User: The target is a bacterial DUF302 domain-containing protein, possibly just one domain of it.

Target sequence: MLFKLSTDKTVSAAAAALQVAVQANHFGVMQVHNLKETMTKKGVEFIPECLIFEVCQPQQAKKVLEQDMSISTALPCRISIYEEEGKTVLATLKPTTLLAMFNVPQLEVVARDVENTIVKIMKEAASN

The starting design is a 63-residue minibinder: SSSSSDLSPEELQEIIRQSRKLYEEILEELEREGKDDGKNRELIKYFREAIESDIERERRLFG

Folding the sequences together gives this model.
Amino acid sequence: MLFKLSTDKTVSAAAAALQVAVQANHFGVMQVHNLKETMTKKGVEFIPECLIFEVCQPQQAKKVLEQDMSISTALPCRISIYEEEGKTVLATLKPTTLLAMFNVPQLEVVARDVENTIVKIMKEAASN
Amino acid sequence: SSSSSDLSPEELQEIIRQSRKLYEEILEELEREGKDDGKNRELIKYFREAIESDIERERRLFG
């Protein structure tokens, strides 16, 4: 269901590397959410560092949404970078798991291709 | 790098602009296809919002 990697990089360093890897693999970054910053601004108790990256390959997103617009509830793909037990973790919900929930077998190849690229991106971001 | 979060402001700004270019390209394709149905309209809206978010992120970071 989840794909996770850990790294010795800080959250900030992993986030910088992730953005480079996203661009290098022809995905775009659509949005970046800093949960600790957001919660602090709203007066909510401190949480660990957690960044959420929304990433998209527009041509693949178009293919998916043309088949089933309700899949927009699960897009764009999200990669979280957060502190856990003294390490930095990168995590994503697997595109193949996610899209299987919509029962659109025509999208199995697209889901696998997106997943392979997201995994590659995450491995590049996590590697020293 | 393993030693720092060393993405320069210029590098980050370029990444933001390259993402916008991807969204602009797909938006142009959708508009060129000329389908004026609900699905095509939702796709156009989706990518227009991505462009707006990208512009806002650049403005917030770099003025």

Which site are we considering?

Reply: It spans target strand residues G28 to V32 and C56, a helical patch around Q19 and Q23, another from P58 to S72, and loop residues such as F27 and L75. All structures and outcomes here come from computer prediction, with nothing measured in a lab.

User: What does E33R do, in the binder's first helix?

Reply: It is predicted to bind worse. The charge reverses, but neither this mutant nor the starting design docks reliably, so contacts cannot explain why. The starting design remains the parent, meaning the best design so far, on which each mutant is built.

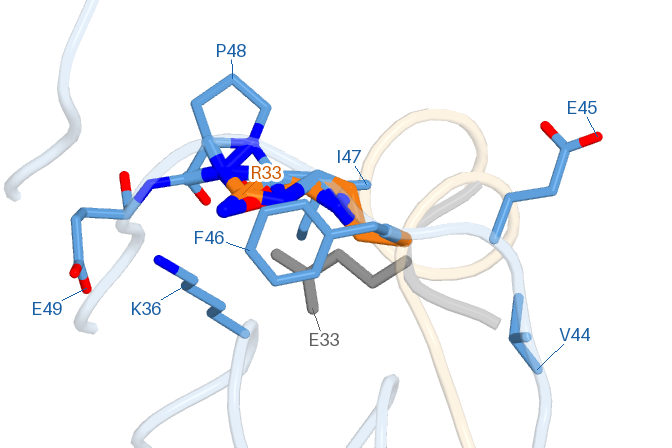
E33R near target K36 and V44 to E49, with the old binder overlaid on the new pose, the old side chain gray, the new one orange and target residues blue. The close-ups each come from a single predicted structure, whose polar contacts are dashed; only those that persist from model to model count as bonds in the text.

User: And S19N+R57Y, one in each helix?

Reply: The predicted effect is negative. A serine grows into an amide and an arginine becomes aromatic, but there is still no dependable binding mode to interpret.

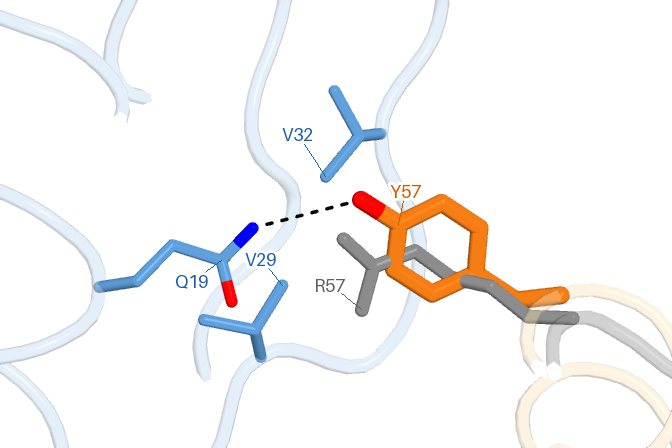
R57Y with target Q19, V29 and V32.

User: What about S5A+I26V+D54N?

Reply: This is predicted to bind far better and becomes the parent. The binder now has a defined placement, with V26 in its first helix resting against target P58, Q59 and K62. Binder A5, in a loop, only grazes target A13 and A16, as second-helix N54 does target V29 and M30. The smaller valine may fit better, or removing aspartate's charge may help, but the effects cannot be separated.

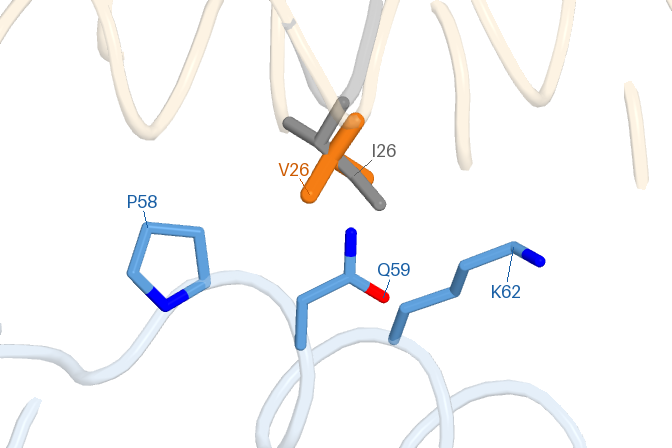
I26V with target P58, Q59 and K62.

User: How does E33D+F47D+S53F compare?

Reply: It is expected to reduce affinity. The shorter binder D33 loses the salt bridge to target K62, and D47 gives up phenylalanine's packing against target P58, A61 and K62. Binder F53 trades a hydrogen bond to target Q31 for packing along M30 to V32, apparently too little to compensate.

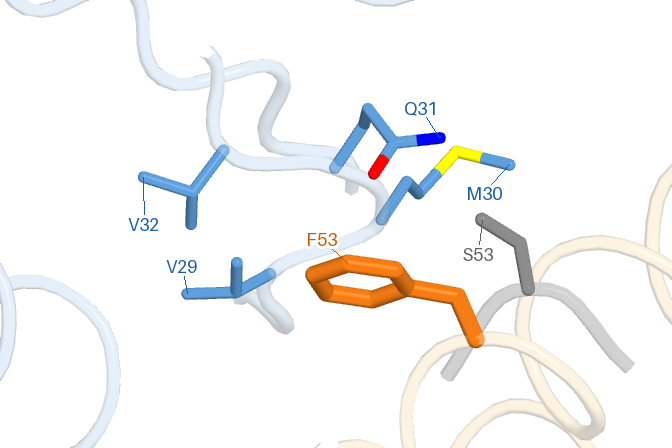
S53F with target V29 to V32.

User: What happens with V26W+E29L+E42V?

Reply: It is predicted to bind far worse, with no reliable placement. Tryptophan may crowd binder V26's spot, while leucine cannot reproduce binder E29's hydrogen bond to target Q59 or salt bridge to K62. Binder E42, which lies against target M69 in the parent, changes too, so the cause is uncertain.

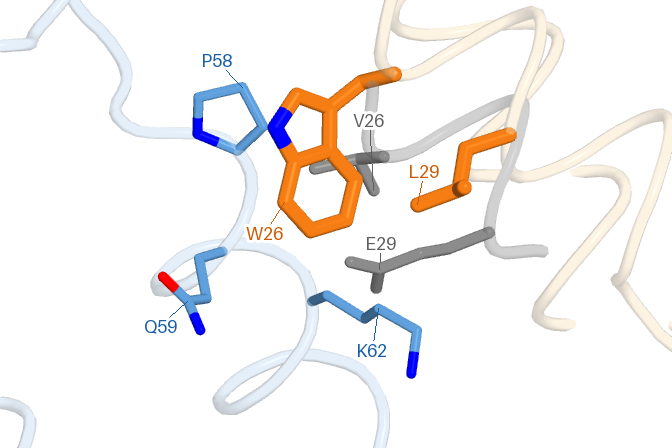
V26W and E29L with target P58, Q59 and K62.

User: And E29F+A50D?

Reply: The pair is predicted to be severely damaging, and the docking becomes uncertain. Binder position 29 again loses its polar group, while D50 could bring a charge beside the hydrophobic target M30, which alanine only brushes.

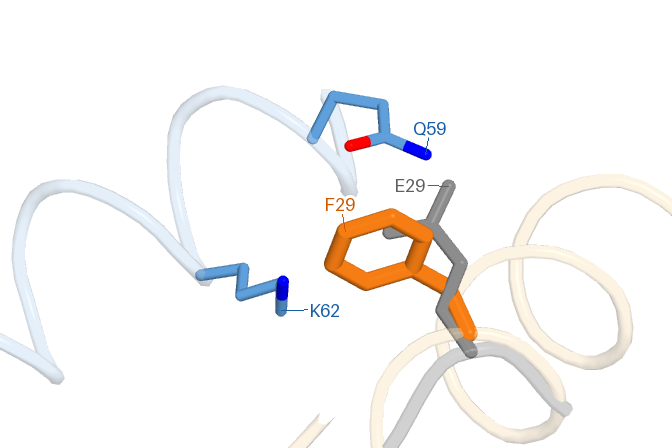
E29F with target Q59 and K62, the mutant overlaid on the parent's pose.

User: What of E42M+R60G, both in the second helix?

Reply: Predicted binding is far worse, without a settled pose. In the parent, binder E42 meets target M69 and R60 hardly reaches target Q31, so contacts explain little. Glycine might destabilize the helix.

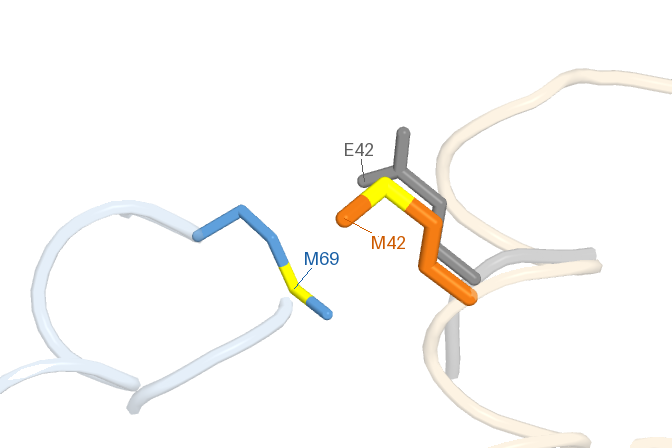
E42M with target M69.

User: What does Y23W do in the first helix?

Reply: It is predicted to be tolerated, with essentially no change, so the parent stays. Tryptophan keeps tyrosine's contacts with target M30, C56 and P58 and adds G28 and V29. Covering more surface brings no evident benefit here.

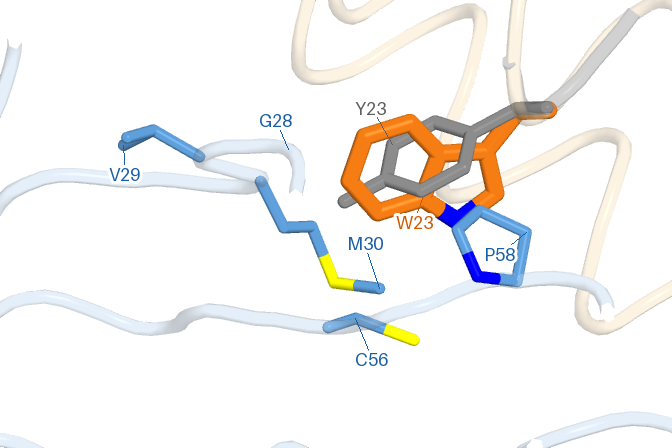
Y23W with target G28 to M30, C56 and P58.

User: How about K39E+S53A in the second helix?

Reply: It is expected to reduce affinity. Binder K39's packing and backbone hydrogen bond with target E66 disappear, and the new glutamate may be repelled. Binder A53 lacks the hydroxyl that bonds to target Q31. Either loss could matter.

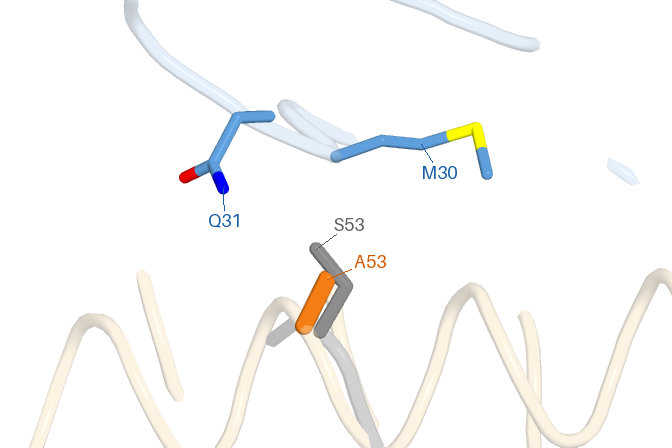
S53A with target M30 and Q31.

User: And S19N+V26F?

Reply: The predicted effect is strongly negative, leaving no trustworthy pose. The parent's S19 sits against target G28 and hydrogen bonds to the V29 backbone, while its V26 nestles beside target P58. Both replacements are larger, which suggests crowding.

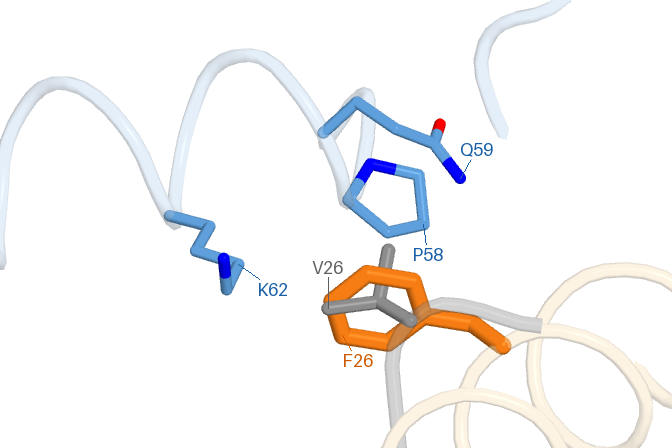
V26F with target P58, Q59 and K62.

User: What about Q18T+S19I+Y46I?

Reply: It is predicted to bind far worse, with its placement unresolved. Isoleucine cannot make binder S19's hydrogen bond to target V29, and may not replace binder Y46's ring against target L65. Binder Q18 only skims target Q23 in the parent, though its mutation could also contribute.

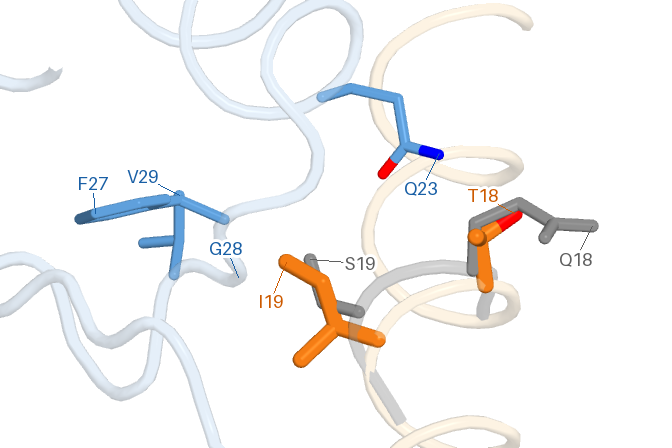
S19I and Q18T with target Q23 and F27 to V29, the mutant overlaid on the parent's pose.

User: How does Y46W+R60H fare?

Reply: It is expected to enhance affinity and becomes the parent. Where tyrosine leans on target L65, binder W46 spreads across A61, L65, M69 and L75. Binder position 60 exchanges a faint contact with target Q31 for one with E37. Filling the hydrophobic patch is the likelier explanation, although neither mutation appears alone.

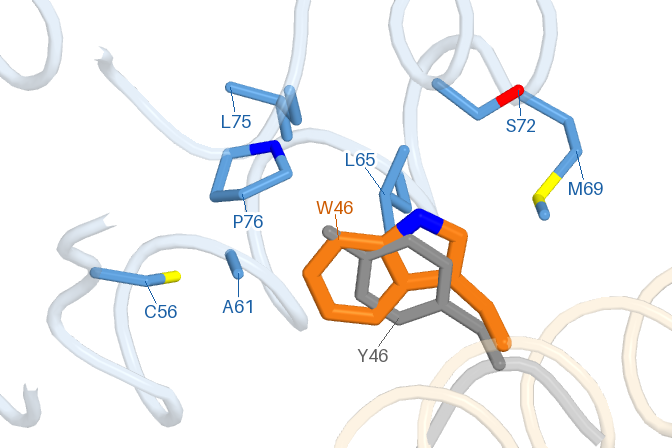
Y46W with target residues including A61, L65, M69 and L75.

User: And L7R+L22F+E42H?

Reply: This is predicted to be highly damaging, with no convincing docking. Arginine puts charge where the binder's loop residue L7 meets target A16 and V20. The other mutations alter binder L22, against target F27 and P58, and binder E42, against target M69.

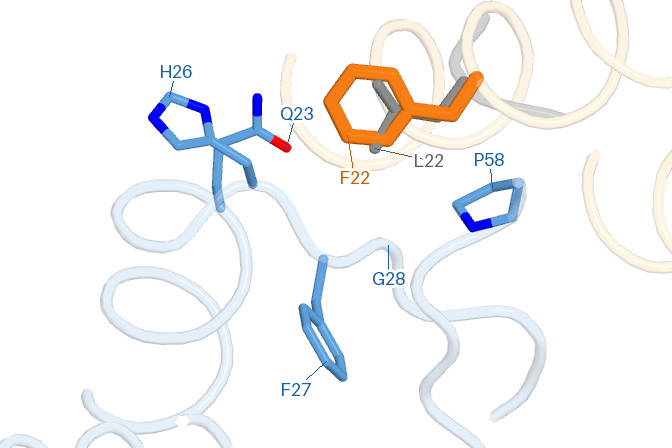
L22F in the triple mutant, with target Q23, H26 to G28 and P58.

User: What does L22F do alone?

Reply: It too is predicted to bind far worse, so this first-helix mutation suffices to unsettle the pose. The space beside target F27 and P58 seems to accept leucine but not a larger, rigid ring.

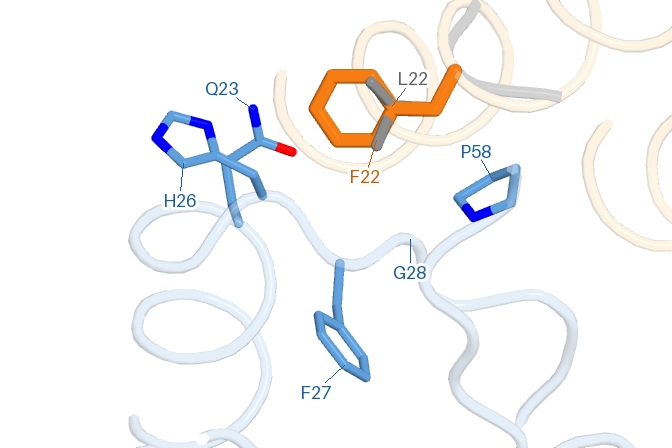
L22F alone, with target Q23, H26 to G28 and P58.

User: What about L22T+F47Y?

Reply: It is expected to reduce affinity sharply. Binder T22 keeps target P58 but loses F27. Binder Y47 gains hydrogen bonds to the backbone of target P58 and K62, yet loses packing against A61 and K62. Polar groups seem a poor exchange for hydrophobic fit at one or both positions.

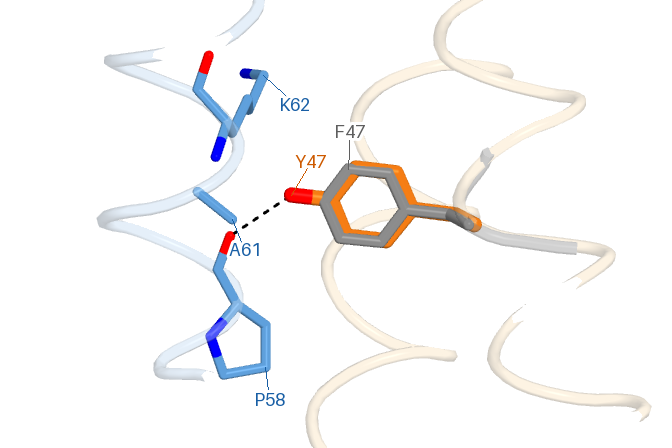
F47Y with target P58, A61 and K62.

User: And E29A?

Reply: The predicted effect is negative. Alanine loses the salt bridge to target K62, while binder Y23 and F47 lose contact with target C56 and A61, respectively. This single mutation suggests that the glutamate helps seat the binder.

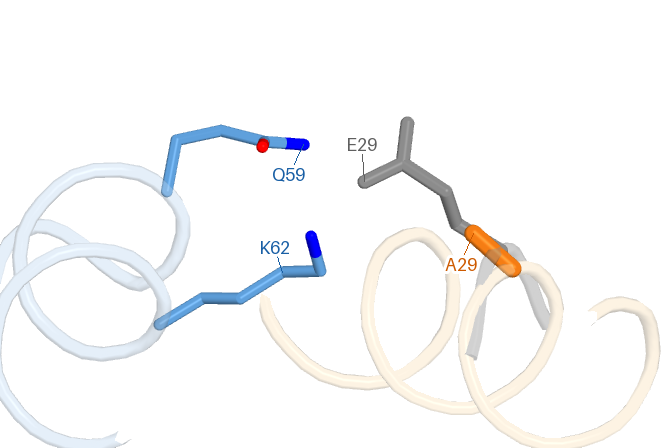
E29A with target Q59 and K62.

User: What does R57Y do on this parent?

Reply: It is predicted to be advantageous and is carried forward. Tyrosine preserves the hydrogen bond to target Q19 and packing against Q31 and V32, and adds V29. Binder Y23 and N54 also gain hydrogen bonds to the target strand's backbone. The earlier setback with R57Y may reflect its partner S19N or that poorly docked parent.

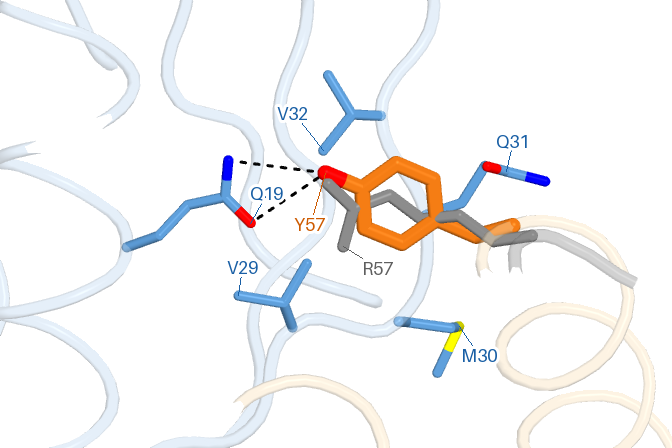
R57Y with target Q19 and V29 to V32.

User: How about I15Y+Y23L in the first helix?

Reply: It is predicted to bind better and becomes the parent. Binder Y15 adds target Q19 to isoleucine's contacts with V20 and Q23. Binder L23 keeps target M30 and P58 but releases G28 and C56, while binder S53 and N54 gain hydrogen bonds to target Q31 and M30. The helices may settle better against the strand, through either mutation.

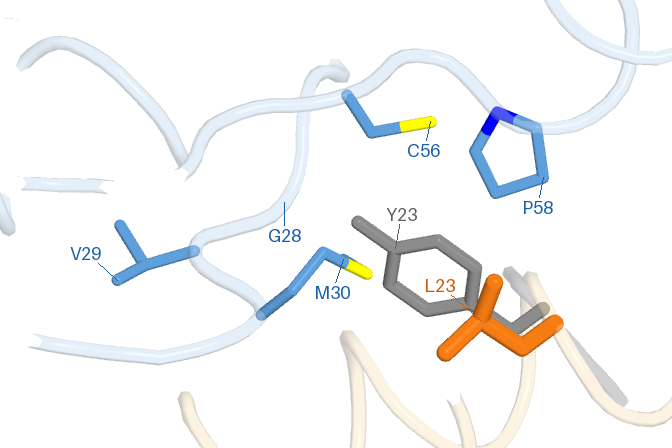
Y23L with target G28 to M30, C56 and P58.

User: And L23Y+E29N?

Reply: The predicted effect is strongly negative. Binder Y23 regains target C56, but N29 loses glutamate's bonds to target Q59 and K62, and binder E33 also loses its salt bridge to K62. Since earlier parents accommodate Y23, the lost charge pairing is a plausible cause, though not an isolated one.

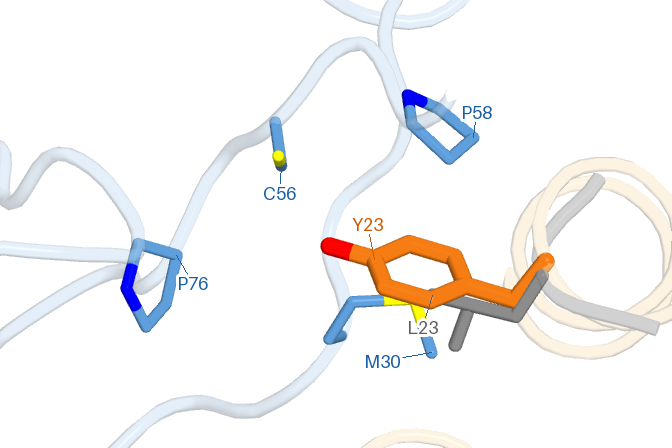
L23Y with target M30, C56, P58 and P76.

User: Which design is best overall?

Reply: The one carrying S5A+I15Y+Y23L+I26V+Y46W+D54N+R57Y+R60H, which has a confidently modelled interface and is predicted to bind far better than the start.

Its sequence is: SSSSADLSPEELQEYIRQSRKLLEEVLEELEREGKDDGKNRELIKWFREAIESNIEYERHLFG

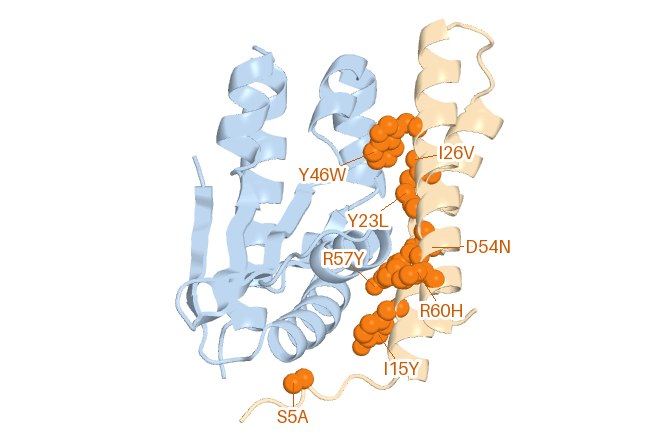
The final complex, with the target pale blue, the binder pale orange and side chains that differ from the start as orange spheres.

User: What does this target want from a binder?

Reply: The predictions favor a closely fitted hydrophobic center, with modest aliphatic side chains at binder 22, 23 and 26, plus F47, around target P58. Large aromatics suit the flanks: binder W46 on the target L65 patch, Y57 along the target strand, and Y15 by target Q19 and V20.

They also favor binder E29 and E33 paired with target K62, binder K39 at target E66, and small polar residues at binder 19, 53 and 54 bonding to the target strand. Single mutations support L22, E29 and Y57 most directly, while the other preferences come from combined changes.

The predictions argue against phenylalanine at binder 22 and against removing the charge at 29. Less certainly, they also disfavor bulk at 19 or 26 and polar replacements at 47.